Target, a DUF86 domain-containing protein from Actinomycetes: MTRNDTQRFQDILRAIEKCGRYLERTSIANDAELTEIIEDAIERNLQIIGEAASRLSPTVTEAHPEIPWAAIKGFRNIMVHEYFGVDIRIIQDVVENYLPQLKQAISDCSILKQ

Starting design, a 78-residue minibinder: MSKKEQGKELLKMYLKFLRRIYNRAEEVLEPIAKNPKYADEVKELLERMIEAIKNGDVDAFSEVLKEAEEFIKKVEAQ

Co-folded model of the target and the binder:
Amino acid sequence: MTRNDTQRFQDILRAIEKCGRYLERTSIANDAELTEIIEDAIERNLQIIGEAASRLSPTVTEAHPEIPWAAIKGFRNIMVHEYFGVDIRIIQDVVENYLPQLKQAISDCSILKQ
Amino acid sequence: MSKKEQGKELLKMYLKFLRRIYNRAEEVLEPIAKNPKYADEVKELLERMIEAIKNGDVDAFSEVLKEAEEFIKKVEAQ
Repeated sequence: MTRNDTQRFQDILRAIEKCGRYLERTSIANDAELTEIIEDAIERNLQIIGEAASRLSPTVTEAHPEIPWAAIKGFRNIMVHEYFGVDIRIIQDVVENYLPQLKQAISDCSILKQ
Repeated sequence: MSKKEQGKELLKMYLKFLRRIYNRAEEVLEPIAKNPKYADEVKELLERMIEAIKNGDVDAFSEVLKEAEEFIKKVEAQ
């Protein structure tokens, strides 16, 4: 595993943590501008997760075939969809239910030995 | 649970997420299909999306979603 792979995992973990913090800032349902800004910030961090996963070396991804890397990389494409953008309920579900499980799976990888 | 079970759950949750995106794509594309010029392409795009979800084919879904967005941009540029 390379130094770059370690950095990619750290980028994923940091982006997951940011998504959680940003969702906590969503407290008032009636402020559409603030909600949109927070949604954009979460969507950007979802894209960061997918981009970082796409840059992992085959050595790492082949060592962990149980992780659905294709699905994780798919977060890259969600943020560019002007017409199919994610509403807050989808964002909330991803941040609350999906990302914690992804964080656990990434943290369980034995990749930070150097 | 096990690493294998954790991975299956992550994929299952992601496919549910894709189904919600499909539902929004259907809402956006169906009005466009009222124009017969576009009806066949809208039908094909939506069918490919749901088939990708049925097959658990995340890469195929992402490809169709990009094509659908490019299609909408062309329609709006007309």

The site combined a helical surface of the target, including Ala71, Phe75, Val94 and Tyr98, with loop residues such as Pro68, Ile78, Tyr83 and Phe84. The binder met it with helices 1 and 3. Nothing was measured in the lab: all structures and outcomes here were computed predictions. Each mutant was made from, and compared with, the best design so far, called the template. All replacements were in the binder.

Arg20 to Met, in helix 1, left the modelled interaction about the same, so the template stayed. Methionine still lay against target Ile90 and Asp93 but could not keep the arginine's salt bridge to Asp93. Binder Lys16 took up that pairing, which may have covered the loss.

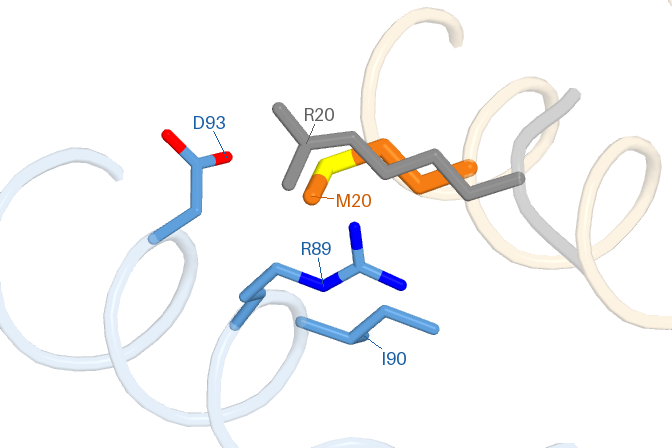
Arg20 to Met near target Arg89, Ile90 and Asp93, with the old side chain gray, the new one orange and the target's residues blue. Dashes in these pictures mark polar contacts in a single prediction; the description keeps to bonds found in a majority of the models.

Tyr14 to Met with Phe17 to Met, both in helix 1, weakened the modelled interaction. Binder position 14 kept target Ala71 and Phe75 but lost Gly74 and Tyr98, while position 17 kept Val94 and added Phe75. Flexible chains may have filled this surface less well than rings, though neither replacement was tested alone.

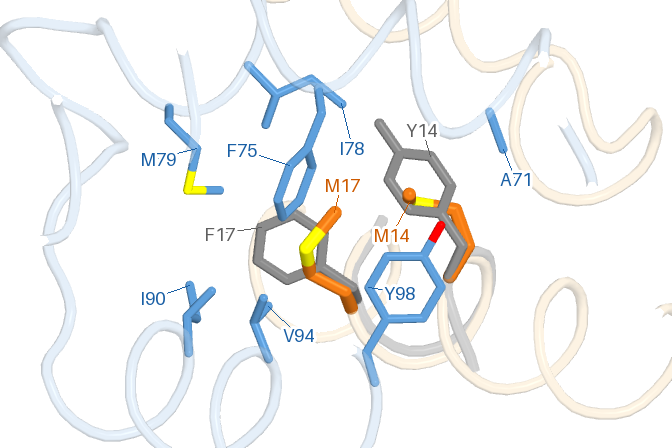
Tyr14 to Met and Phe17 to Met, with target Ala71, Phe75, Val94 and Tyr98.

With Asp59 to Trp and Glu69 to Arg, in helix 3, the modelled interaction got weaker. The aspartate had no steady partner, whereas tryptophan reached target Lys73, Gly74 and Asn77. Arginine kept target Tyr83 but lost the glutamate's contact with His81 and its hydrogen bond to the Glu82 backbone. Either replacement could have been responsible.

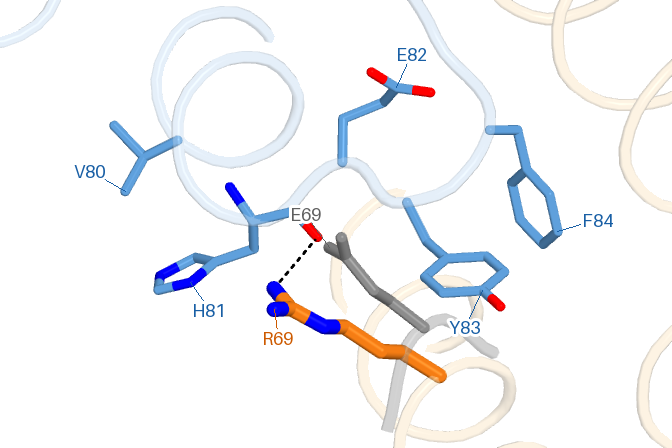
Glu69 to Arg beside target His81, Glu82 and Tyr83.

Arg20 to Gly plus Glu69 to Gln gave a weaker modelled interaction. In the template, the arginine paired with target Asp93 and the glutamate met the loop from His81 to Tyr83. The mutant could not be placed reliably, so its contacts were unknown. Glycine may have loosened binder helix 1.

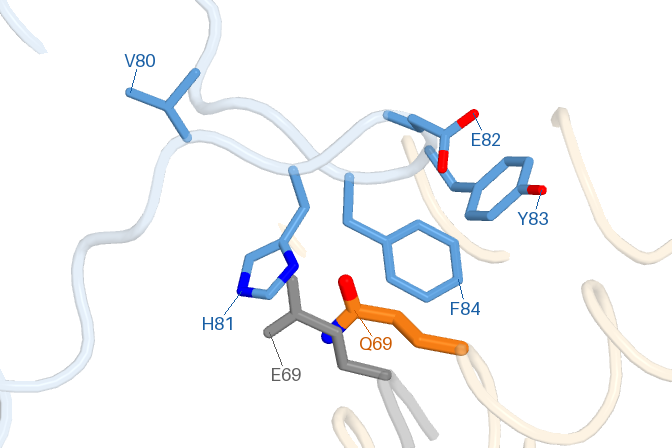
Glu69 to Gln with target residues Val80 to Phe84.

Leu10 to Gly in helix 1 and Val58 to Lys in helix 3 made the modelled interaction far weaker. The leucine had nestled among target Pro68, Tyr98, Gln101 and Leu102, and the valine against Ala70 and Ala71. No dependable binding geometry emerged. Emptying one largely nonpolar patch and putting a charge on another could both have been costly.

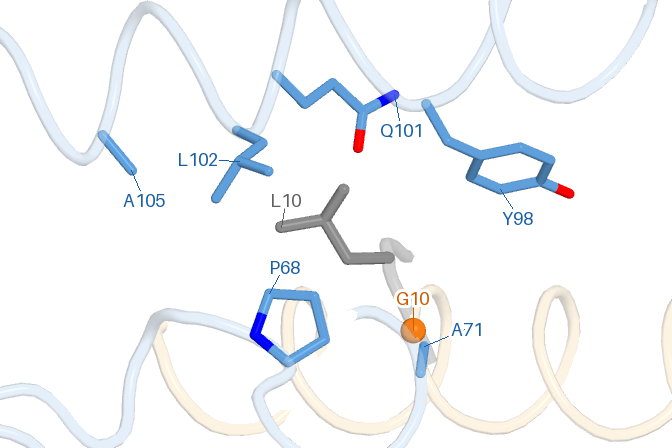
Leu10 to Gly among target Pro68, Tyr98, Gln101 and Leu102.

For Phe17 to Tyr with Lys66 to Tyr, the modelled interaction came out weaker. The phenylalanine had rested on target Val94, while the lysine, in helix 3, had no lasting contact. A hydroxyl may have been unwelcome beside the valine, but the mutant's placement was too uncertain to show a cause.

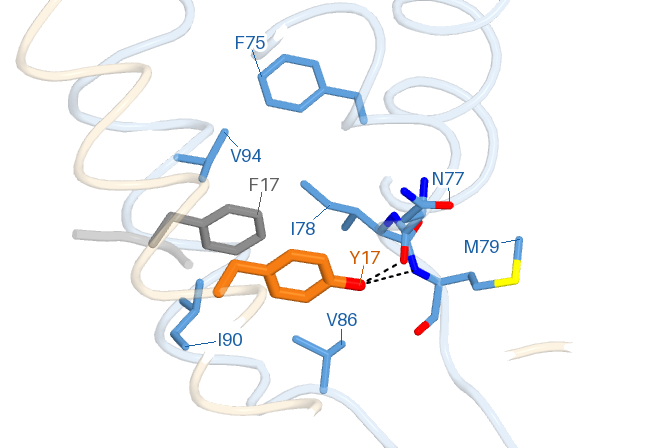
Phe17 to Tyr near target Phe75, Met79, Ile90 and Val94.

Val28 to Tyr in helix 1 and Ile72 to Ala in helix 3 strengthened the modelled interaction, and this mutant became the template. Where valine had touched only target Phe84, tyrosine met both Tyr83 and Phe84. Alanine kept the isoleucine's contact with target Tyr83 and gave up Phe84. Binder Arg24 also gained contact with target Asp87, and binder Glu69 with target Phe84. The smaller residue may have made room for the new ring to join the target's aromatic pair, but the two effects were not separated.

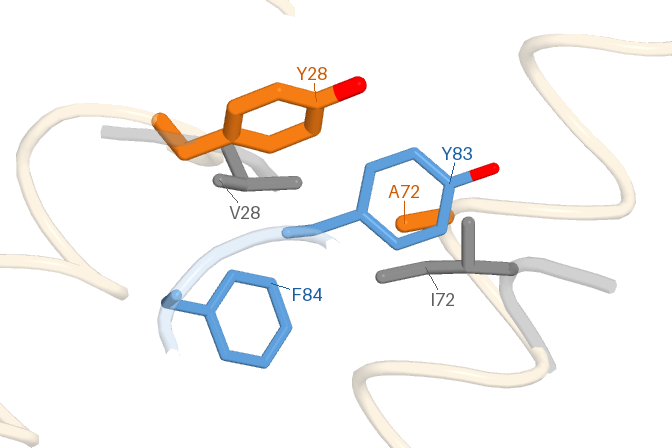
Val28 to Tyr and Ile72 to Ala beside target Tyr83 and Phe84.

Arg24 to Val, in helix 1, left the modelled interaction much weaker. Arginine had lain against target Phe84, formed a salt bridge with Asp87 and hydrogen-bonded to the Gly85 backbone. Valine only grazed target Phe84, Gly85 and Ile90, and the binder shifted. Arginine's reach and polar tip probably anchored it to this loop.

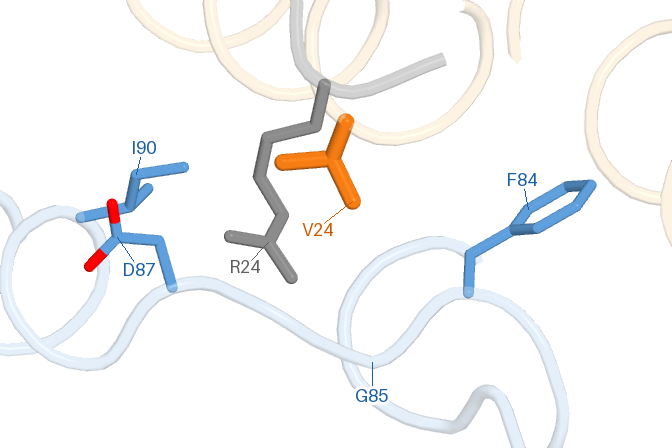
Arg24 to Val with target Phe84, Gly85, Asp87 and Ile90.

After Lys3 to Tyr and Leu10 to Trp, both in helix 1, the modelled interaction weakened sharply. The lysine had touched target Glu66, and the leucine had occupied the patch around Pro68 and Tyr98. The prediction gave no trustworthy arrangement for this mutant. Tryptophan was plausibly too bulky, although the tyrosine may have contributed.

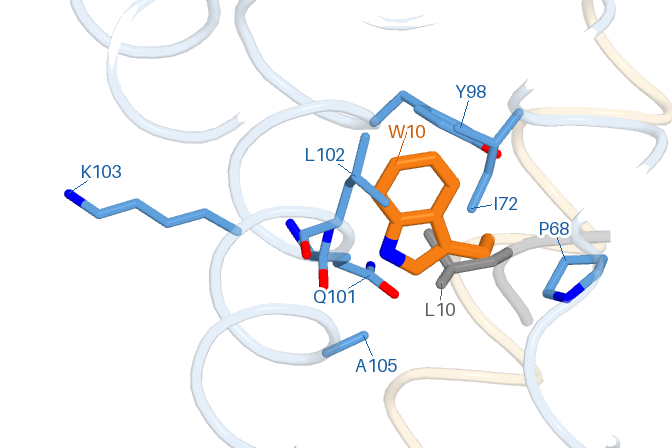
Leu10 to Trp, laid onto the template's pose, near target Pro68, Tyr98, Gln101 and Leu102.

Leu10 to Phe alone made the modelled interaction far weaker. Its contacts could not be read, because the binder's position was uncertain. Since phenylalanine is also hydrophobic, the space between target Pro68, Tyr98, Gln101 and Leu102 seemed to need leucine's size and shape, consistent with the glycine and tryptophan mutants.

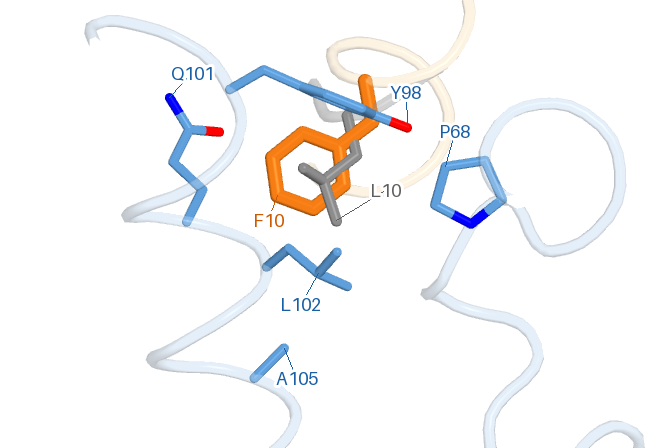
Leu10 to Phe among target Pro68, Tyr98, Gln101 and Leu102.

With Tyr14 to Phe, the modelled interaction got stronger, and the replacement was carried into the template. The ring kept the same target partners: Ala71, Gly74, Phe75, Ile78 and Tyr98. Elsewhere, binder Leu18 gained target Ile78, and binder Glu76 stopped packing against target Tyr83. Burying a hydroxyl costs it its bonds to water, so the plain ring probably suited this nonpolar surface better.

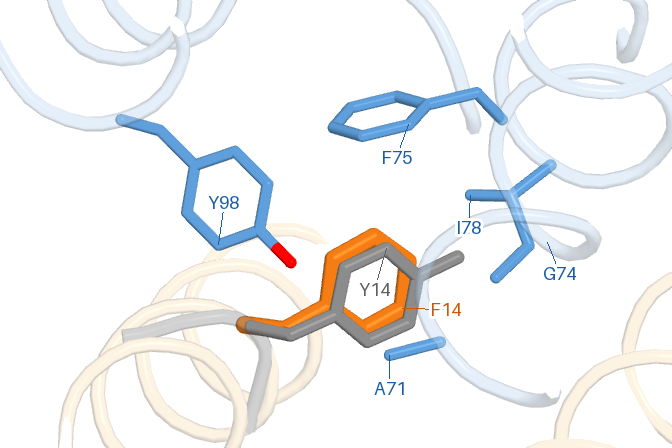
Tyr14 to Phe with target Ala71, Gly74, Phe75, Ile78 and Tyr98.

Glu69 to Gly made little difference to the modelled interaction and was not kept. Glutamate had contacted the target loop from His81 to Phe84, hydrogen-bonding to His81 and the Glu82 backbone, whereas glycine merely brushed Tyr83 and Phe84. The glutamate had also sat near the negative charge of target Glu82, so relief of that repulsion may have offset the lost bonds.

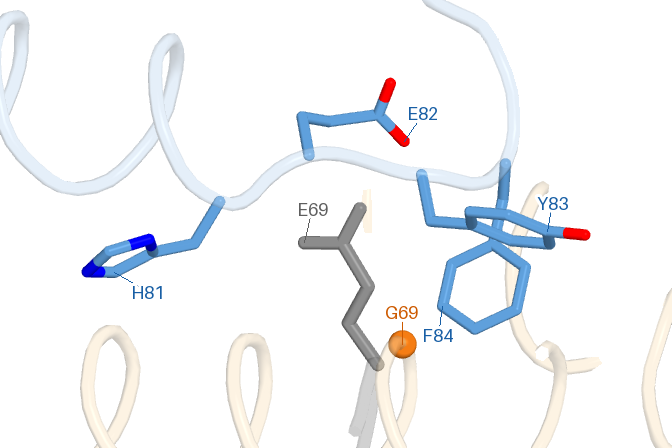
Glu69 to Gly beside target His81, Glu82, Tyr83 and Phe84.

Phe14 to Val with Lys66 to Ser greatly weakened the modelled interaction. Valine reached target Ala71 and Tyr98 but no longer Gly74, Phe75 or Ile78. Serine hardly met target His81, which the lysine touched in this template. Loss of the ring was the likelier cause, echoing the mutant with methionine at position 14, though both carried a second replacement.

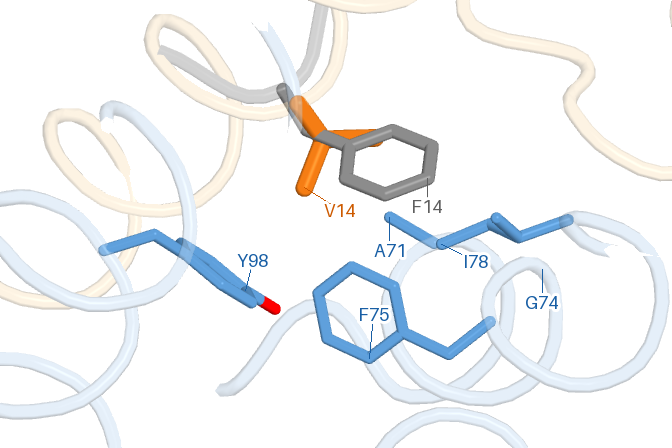
Phe14 to Val with target Ala71, Gly74, Phe75, Ile78 and Tyr98.

Phe17 to Leu and Tyr28 to Lys produced a weaker modelled interaction. The phenylalanine had by now spanned target Ile90, Asp93, Val94 and Tyr98, of which leucine kept only Val94. Lysine still lay along target Tyr83 and Phe84, but offered them no ring. Binder Arg24 also lost its salt bridge to target Asp87. Any of these changes could have mattered.

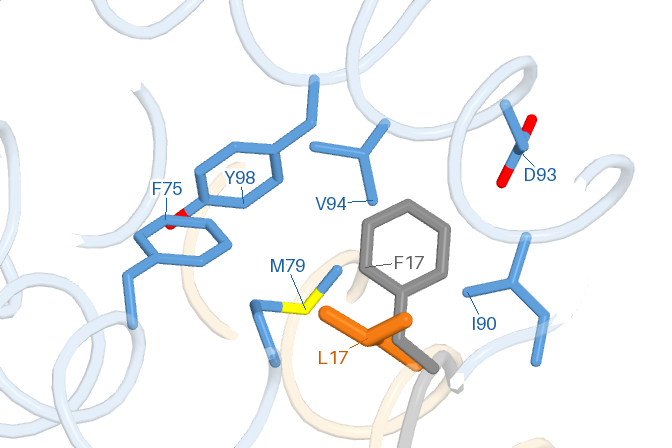
Phe17 to Leu near target Ile90, Asp93, Val94 and Tyr98.

With Gln6 to Leu and Leu11 to Met, in helix 1, the modelled interaction held about level, and the template was unchanged. Binder position 6 kept target Ala105 and added Gln101, while position 11 stayed on target Pro68. Both positions apparently tolerated another side chain of similar size.

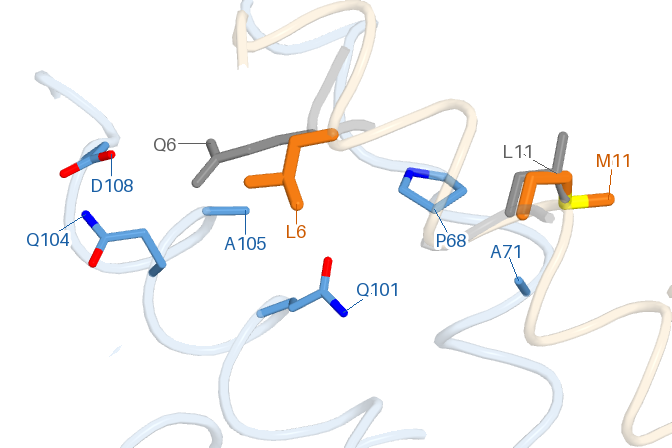
Gln6 to Leu and Leu11 to Met, with target Pro68, Gln101 and Ala105.

Gln6 to Ser and Leu11 to Val made the modelled interaction much weaker. Serine lost the glutamine's steady contact with target Ala105, while valine still touched Pro68. Shorter reach may have mattered, as may the lower helix-forming tendency of both new residues. The contacts alone did not explain so large a drop.

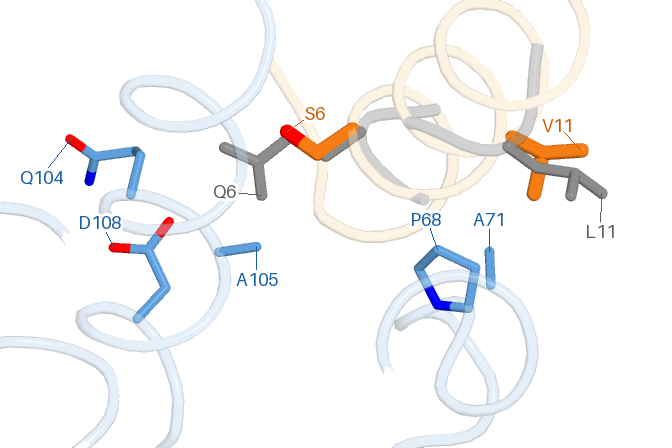
Gln6 to Ser and Leu11 to Val, with target Pro68, Ala71 and Ala105.

Gly7 to Ile, in helix 1, weakened the modelled interaction severely. Glycine had only skimmed target Glu66 and Pro68. Isoleucine pressed against target Glu66, and binder Phe14 lost contact with target Gly74. Having no side chain here probably let the helix lie close to the target.

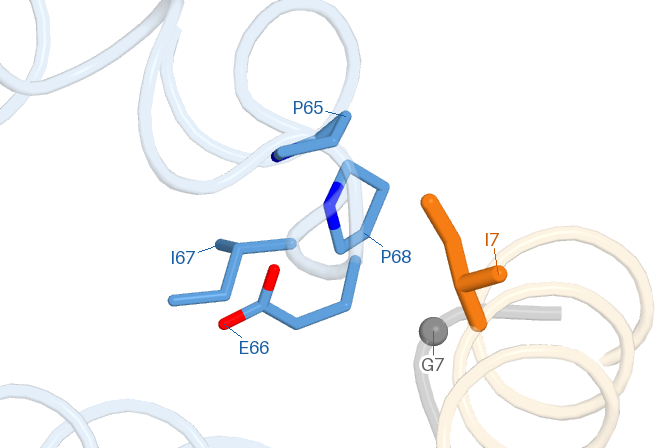
Gly7 to Ile beside target Pro65, Glu66, Ile67 and Pro68.

Gln6 to Arg in helix 1 with Ser62 to Glu in helix 3 gave a stronger modelled interaction, and both replacements were kept. Arginine retained target Ala105, added Gln104 and hydrogen-bonded to Gln101. Serine had scarcely reached target Asn77, Ile78 and His81, whereas glutamate settled against Asn77 and Ile78 and hydrogen-bonded to Asn77. Binder Met13 also gained target Gln101, and binder Phe61 gained target Ile78. Longer polar side chains seemed to suit these amide partners, though neither replacement could be credited alone.

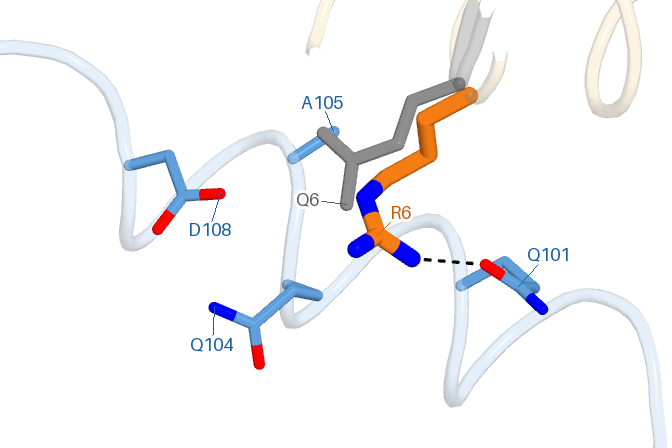
Gln6 to Arg near target Gln101, Gln104, Ala105 and Asp108.

That mutant was the best design overall, with a modelled interaction far stronger than the starting design's and a confidently predicted interface. It carried Gln6 to Arg, Tyr14 to Phe, Val28 to Tyr, Ser62 to Glu and Ile72 to Ala.

Final design: MSKKERGKELLKMFLKFLRRIYNRAEEYLEPIAKNPKYADEVKELLERMIEAIKNGDVDAFEEVLKEAEEFAKKVEAQ

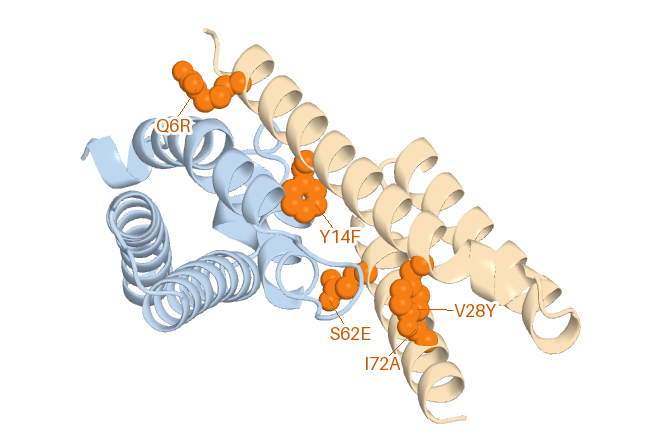
The whole final complex, with the target pale blue, the binder pale orange and the side chains that differ from the start as orange spheres.

The predictions favored a binder with a closely fitted hydrophobic face on helix 1. That meant leucine at position 10 between target Pro68 and Tyr98, phenylalanine at 14 against target Phe75 and Ile78, probably phenylalanine at 17 over target Val94, and glycine at 7 where the chains ran close. Further along, they favored arginine at binder position 24 for target Asp87, and tyrosine at 28 paired with alanine at 72 for target Tyr83 and Phe84. Long polar side chains, arginine at 6 and glutamate at 62, were favored as a pair, reaching target Gln101 and Asn77 respectively. The charges on binder Arg20 and Glu69 appeared dispensable when removed singly. The predictions argued against bulk at binder position 7, rings at 10, a hydroxyl at 14 and a short nonpolar residue at 24. With less certainty, since the evidence came from double mutants, they also argued against glycine at 10, removing the ring at 14 or 17, and shortening 6 and 11 together.